Substitutions in a minibinder against a Bacillales acyl carrier protein

The starting design is a 72-residue minibinder that lays two helices against an acyl carrier protein from Bacillales. All structures and effects described here are computed, and none has been measured by experiment.

Target sequence: MNETIINEIKNTLMELKVLNLRIDEINPEQEIIYYGIQSVHFIQLIVKLETKYNIEFDDEVLHINKLSTVNKIAMYIEKKLDGENSIQIS

Starting design: SREEQIEYDKALLPKVRRVKKVLKKERKEVQKLIKEKPSEEDEELEKEITKYLSDFDKLEKEIEEELKELLN

A model of the two together, with the target as the first chain:
Amino acid sequence: MNETIINEIKNTLMELKVLNLRIDEINPEQEIIYYGIQSVHFIQLIVKLETKYNIEFDDEVLHINKLSTVNKIAMYIEKKLDGENSIQIS
Amino acid sequence: SREEQIEYDKALLPKVRRVKKVLKKERKEVQKLIKEKPSEEDEELEKEITKYLSDFDKLEKEIEEELKELLN
Repeated sequence: MNETIINEIKNTLMELKVLNLRIDEINPEQEIIYYGIQSVHFIQLIVKLETKYNIEFDDEVLHINKLSTVNKIAMYIEKKLDGENSIQIS
Repeated sequence: SREEQIEYDKALLPKVRRVKKVLKKERKEVQKLIKEKPSEEDEELEKEITKYLSDFDKLEKEIEEELKELLN
């Protein structure tokens, strides 16, 4: 598992200012709704991550139930960086 | 900064609109299933999707208002 991407997602979650815990208390295997993350916070997180990694998440995964843990989000980002077409952002 | 917030809101707004579009399509599909054969599960799902749509509509309006102020 890519720990750099995991840590970046955790940092980005903390930027939303909706969590009442320390970054090291975030379990990458725990469903993020457990921490009080709502669907609107999930989309805010995704947009921040798209900017940080210069990628675009597919419409199919813009649902909190599809990428429900930090691990799943990290795996998706890793896959986009490894094998998908380059993304032009303007 | 003001510029960073503008750039984030400009990226967020179309994403919120795309999510709303997907949710509206999903709600129509669930409403069709309810009409064909009512079920408690599908009715609860339709209510949940409607709640998500309300939340995203509120967020969309907040972003639009914030951009209007920041660009003014």

From the binder's first helix, Y8, L12, K15 and V19 cover a largely hydrophobic patch around target I43 and V47, while K15 and R18 form salt bridges with target E50 and D59, respectively. From the second helix, F56 rests against target S39, V40 and I43, and L59 meets target V40.

The first variant changes E to A at position 26 and Y to F at position 52, where the original residues graze target H63 and S39, respectively. Under these substitutions, predicted affinity goes down sharply. A26 has no lasting contact, and F52 still only skims S39. Losing polar groups at the edge of the site may matter, but such faint contacts do not explain so large a drop.

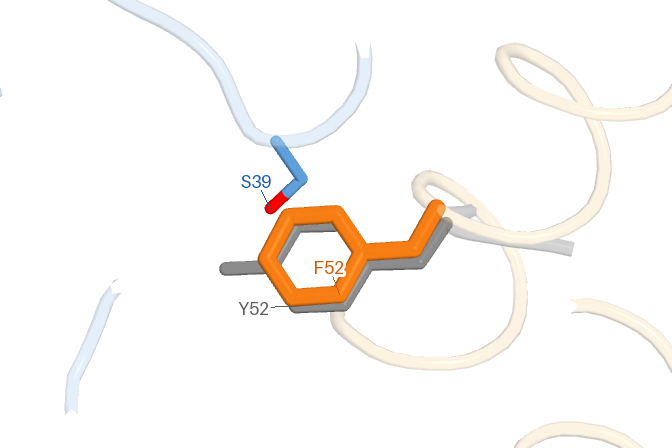
Y to F at position 52 beside target S39, with the old side chain gray, the new one orange and the target residue blue. Each close-up shows one of several predicted models, with close polar atoms joined by dashes; some don't hold up in repeat predictions, and the text doesn't count them.

Again from the starting design, the next variant has P to A at position 14 and K to I at position 21, both first-helix sites without a stable target contact. For this variant, the predicted strength of binding grows, and both substitutions are carried forward. Neither new residue reaches the target, although binder Y52 now settles against target S39. Removing a proline plausibly steadies the helix that carries much of the interface, but the two changes are not tested separately.

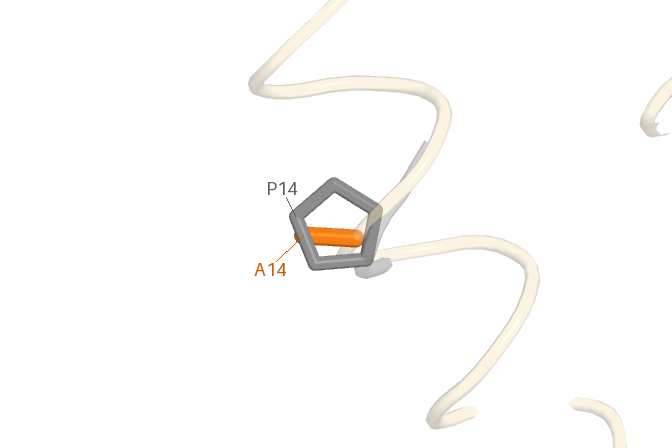
P to A at position 14, with no target residue near enough to draw.

On the second helix, Y to D at position 52 replaces the ring now lying against target S39. The binder bearing it is predicted to engage the target more tightly than the best design so far does, so D52 is kept. The aspartate forms a hydrogen bond with S39, while binder Y8 loses its hydrogen bond to the backbone of target Q44. This substitution comes alone and earns the credit. A short carboxylate probably suits the serine hydroxyl better than a bulky ring does.

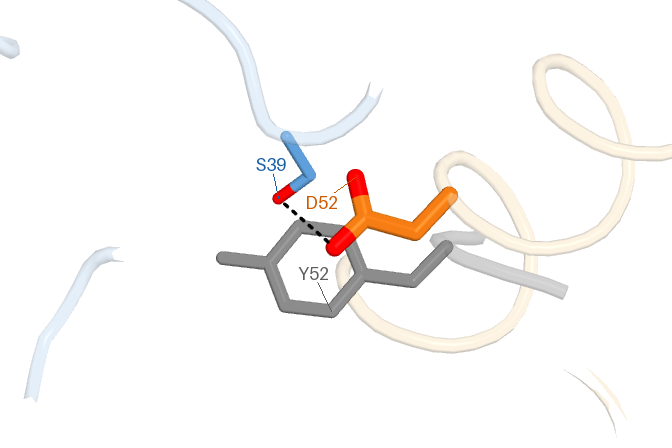
Y to D at position 52, next to target S39.

Next come Y to P at position 8 and L to I at position 12. Y8 lies across target V47 and K48, and L12 contacts target I43, Q44 and V47. With this pair, the binder is expected to grip the target far worse. P8 loses hold of the target and I12 keeps only V47, which a new contact between binder L23 and target H63 does not offset. The likely cost is an uncovered hydrophobic patch, perhaps compounded by proline distorting the helix.

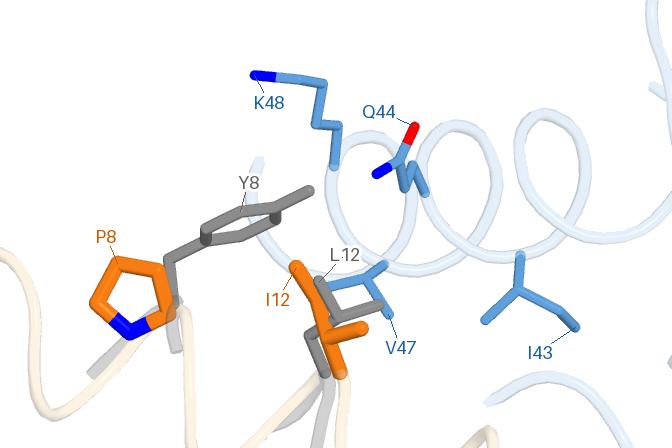
Y to P at position 8 and L to I at position 12, with target I43, Q44, V47 and K48.

F to Y at position 56 adds a hydroxyl to the ring that sits against target S39, V40 and I43. The prediction is that this makes the design bind worse. Y56 keeps those neighbours and even gains a hydrogen bond to the backbone of S39, so the contacts alone do not explain the loss. One possibility is that stripping water from the hydroxyl costs more than the new bond repays.

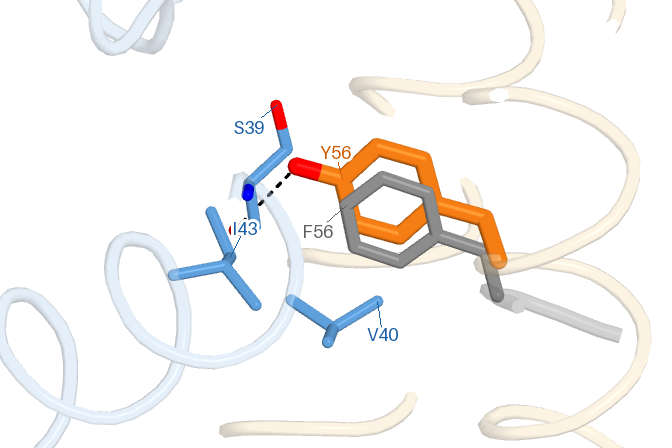
F to Y at position 56, among target S39, V40 and I43.

Also on the second helix, a variant combines K to F at position 51 with D to P at position 55. K51 brushes target Q38, and D55 lightly touches target Q38 and V40. Under these changes, computed affinity falls steeply. F51 has no lasting contact, P55 only skims V40, and the hydrogen bond from binder D52 to target S39 disappears. A proline between D52 and F56 probably disturbs the helix that positions them, though F51 may contribute.

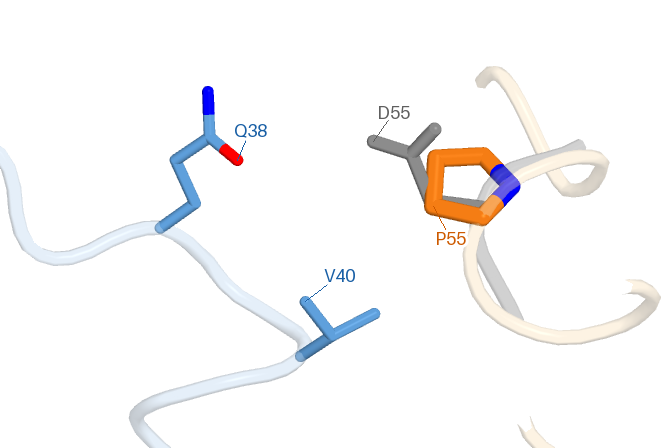
D to P at position 55, with target Q38 and V40.

Back on the first helix, L to T at position 12 comes with V to I at position 19. L12 spans target I43, Q44 and V47, while V19 now meets target I43 and L62. For this variant, the modelled strength of binding shrinks greatly. T12 hardly reaches V47 and I19 retains only I43, although binder L59 picks up target Q44. Threonine is probably too short and polar to stand in for leucine, but both positions lose contact and may share the blame.

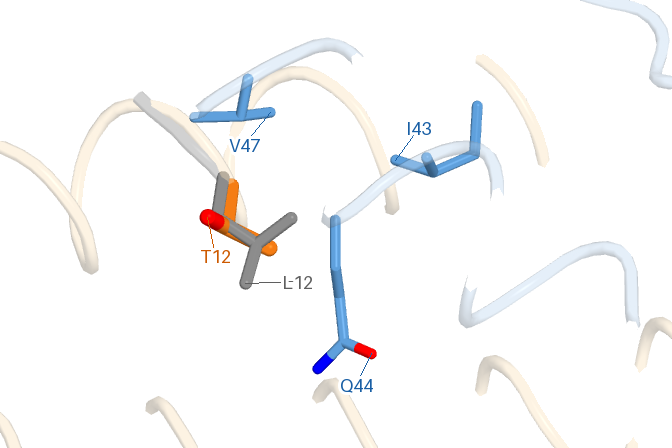
L to T at position 12, facing target I43, Q44 and V47.

Another variant makes D to V at position 52 and D to N at position 55. D52 hydrogen bonds to target S39, and D55 sits at the fringe of target Q38 and V40. The binder bearing both is predicted to engage the target far less tightly than the best design so far. V52 only grazes S39, and N55 only grazes V40. Valine's side chain cannot form the hydrogen bond, which is the likeliest cause, though the variant also removes two negative charges.

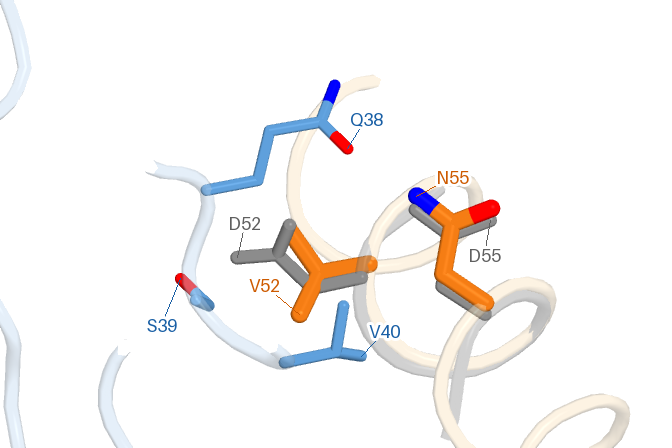
D to V at position 52 and D to N at position 55, with target Q38, S39 and V40.

R to H at position 18 replaces the salt bridge partner of target D59, and E to D at position 26 shortens a side chain that just reaches target H63. With these, the modelled binder grips the target about the same, and neither is kept. H18 lies against D59 and hydrogen bonds to it, D26 has no stable contact, and binder K15 lets go of target L62. The hydrogen bond may make up for the salt bridge.

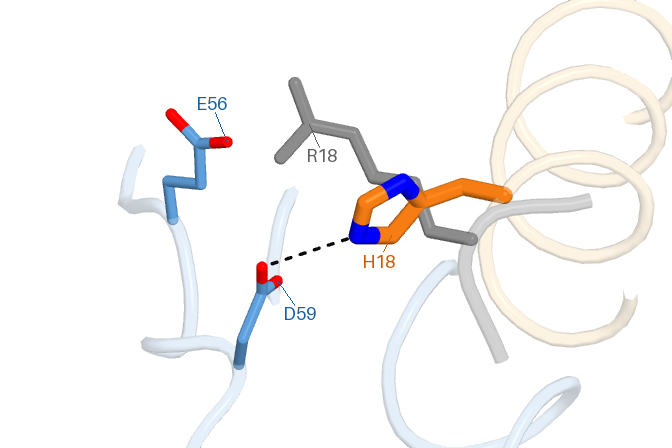
R to H at position 18, with target E56 and D59.

E to K at position 29 reverses the charge of a first-helix residue with no lasting target contact. In the prediction, this makes the design bind no differently, and it is not carried forward. K29 also stays clear of the target, which is probably why its charge matters little.

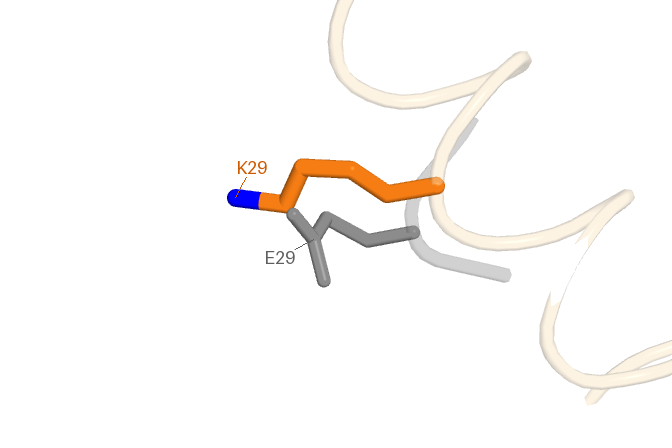
E to K at position 29, with no target residue close enough to show.

The next pair is L to R at position 12 and D to N at position 52, replacing the leucine against target I43, Q44 and V47 and the aspartate bonded to target S39. Under this pair, predicted affinity goes down. R12 hydrogen bonds to Q44 and still lies along Q44 and V47, but misses I43. N52 only brushes S39, and binder L59 gains target Q44. Arginine's long stem may partly mimic leucine, while the amide seems a poor replacement for the carboxylate. Their shares of the loss cannot be separated.

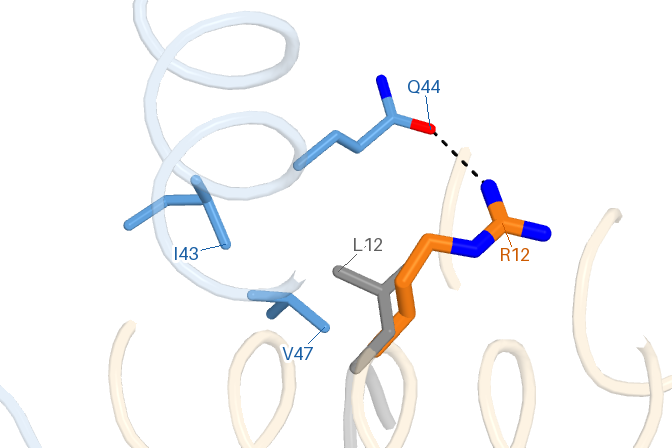
L to R at position 12, with target I43, Q44 and V47.

V to H at position 19 alters the residue against target I43 and L62, and K to H at position 51 alters one that skims target Q38. For this variant, the computed strength of binding persists at about the same level, and the best design so far stays as it is. H19 keeps both neighbours and hydrogen bonds to the backbone of L62, H51 has no stable contact, and binder K15 loses target I43. The gains and losses may simply cancel.

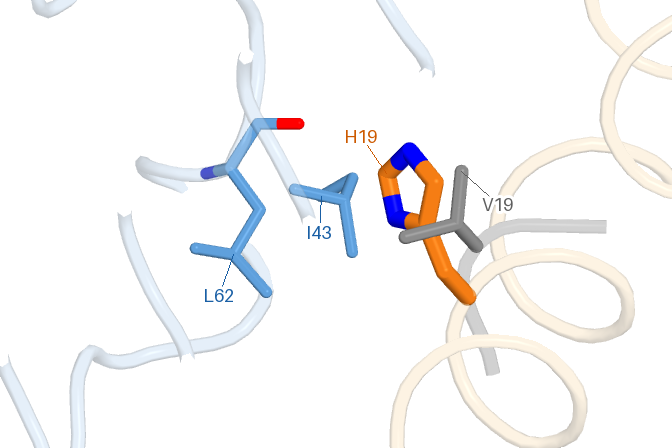
V to H at position 19, beside target I43 and L62.

Y to D at position 8 is paired with A to W at position 11. Y8 covers target V47 and K48, whereas A11 only just reaches V47. The binder bearing these is expected to engage the target much less tightly than the best design so far. W11 contacts target V47, E50 and E56, with a hydrogen bond to E50, and binder L59 gains target Q44. However, D8 has no lasting contact, and binder L12 and K15 both lose target I43. The new contacts apparently cannot repay those lost at the centre.

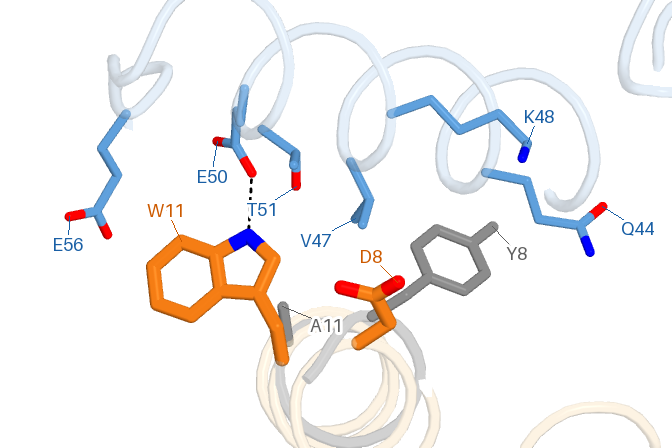
Y to D at position 8 and A to W at position 11, with target Q44, V47, K48, E50, T51 and E56.

Y to S at position 8 comes with E to D at position 26, changing the ring over target V47 and K48 and the glutamate at the edge of target H63. With these, the binder is predicted to grip the target worse. S8 merely brushes V47, and D26 still skims H63. Since D26 also appears in a variant with no net change, the missing ring is the more likely cause.

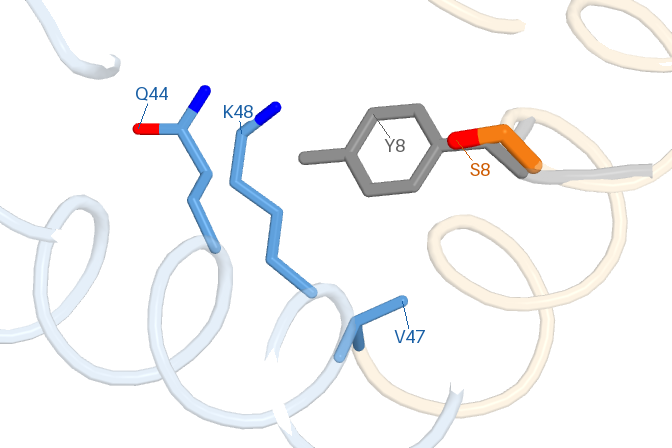
Y to S at position 8, with target Q44, V47 and K48.

R to G at position 18 and L to A at position 59 trim a side chain on each helix. R18 pairs with target D59, and binder L59 leans on target V40. By computation, these make the design bind worse. G18 hardly touches D59, A59 still meets V40, and binder Y8 regains its hydrogen bond to the backbone of target Q44. The lost salt bridge, glycine's flexibility and alanine's smaller surface could each contribute.

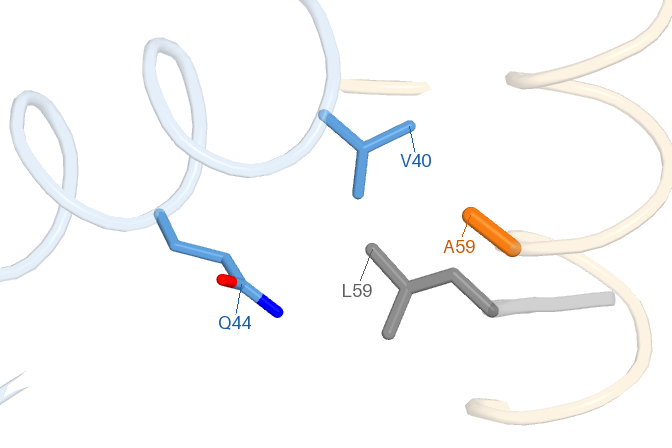
L to A at position 59, with target V40 and Q44.

V to L at position 22 and K to R at position 25 change two first-helix residues that have no stable target contact. Under these substitutions, predicted affinity goes up, and both are kept. L22 now rests against target D59, R25 stays off the target, and binder L59 adds target Q44. Leucine's longer reach probably extends the interface, and it also favors a helix more than valine does, though a contribution from R25 cannot be excluded.

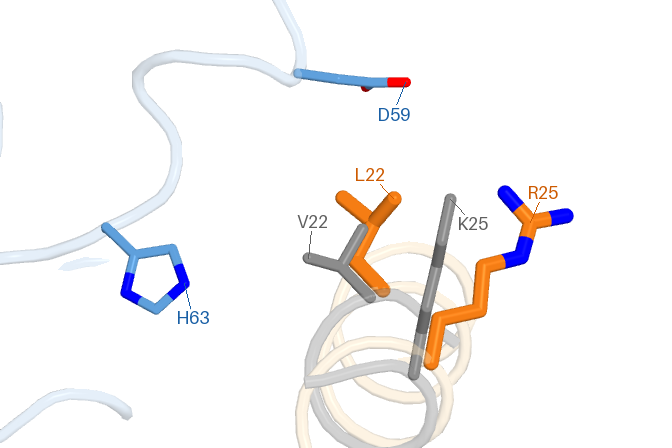
V to L at position 22 and K to R at position 25, with target D59 and H63.

That variant is the best overall and is predicted to bind far better than the start, with a confidently modelled interface. It carries A14, I21, L22, R25 and D52.

Final design: SREEQIEYDKALLAKVRRVKILLKRERKEVQKLIKEKPSEEDEELEKEITKDLSDFDKLEKEIEEELKELLN

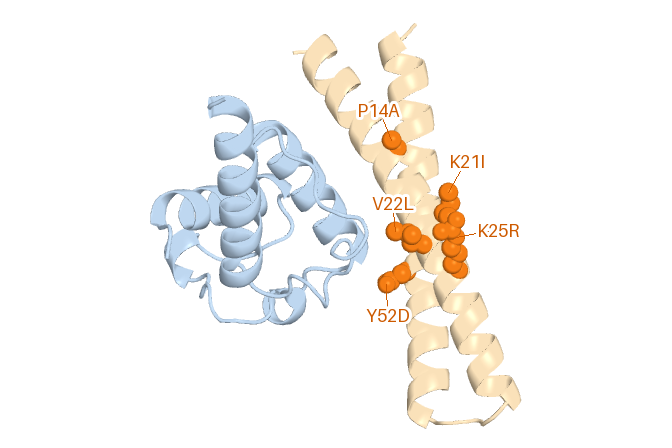
The final complex, with the target pale blue, the binder pale orange and side chains that differ from the start as orange spheres.

For this target, the predictions favor hydrophobic cover over its V40, I43 and V47. On the binder, that means an aromatic ring at position 8, leucine at 12 and phenylalanine in preference to tyrosine at 56, supported by V19 and L59. Around that core, they favor K15 paired with target E50, R18 paired with target D59, aspartate at 52 bonded to target S39, and probably leucine at 22 to extend the contact. Histidine appears tolerated at binder positions 18 and 19, as does a charge reversal at 29.

The predictions disfavor variants that put proline in either binding helix, small or polar residues at 8 or 12, or a side chain at 52 that gives up the hydrogen bond. An extra hydrogen bond elsewhere is no guarantee of better predicted binding, especially when it comes with less contact on target I43.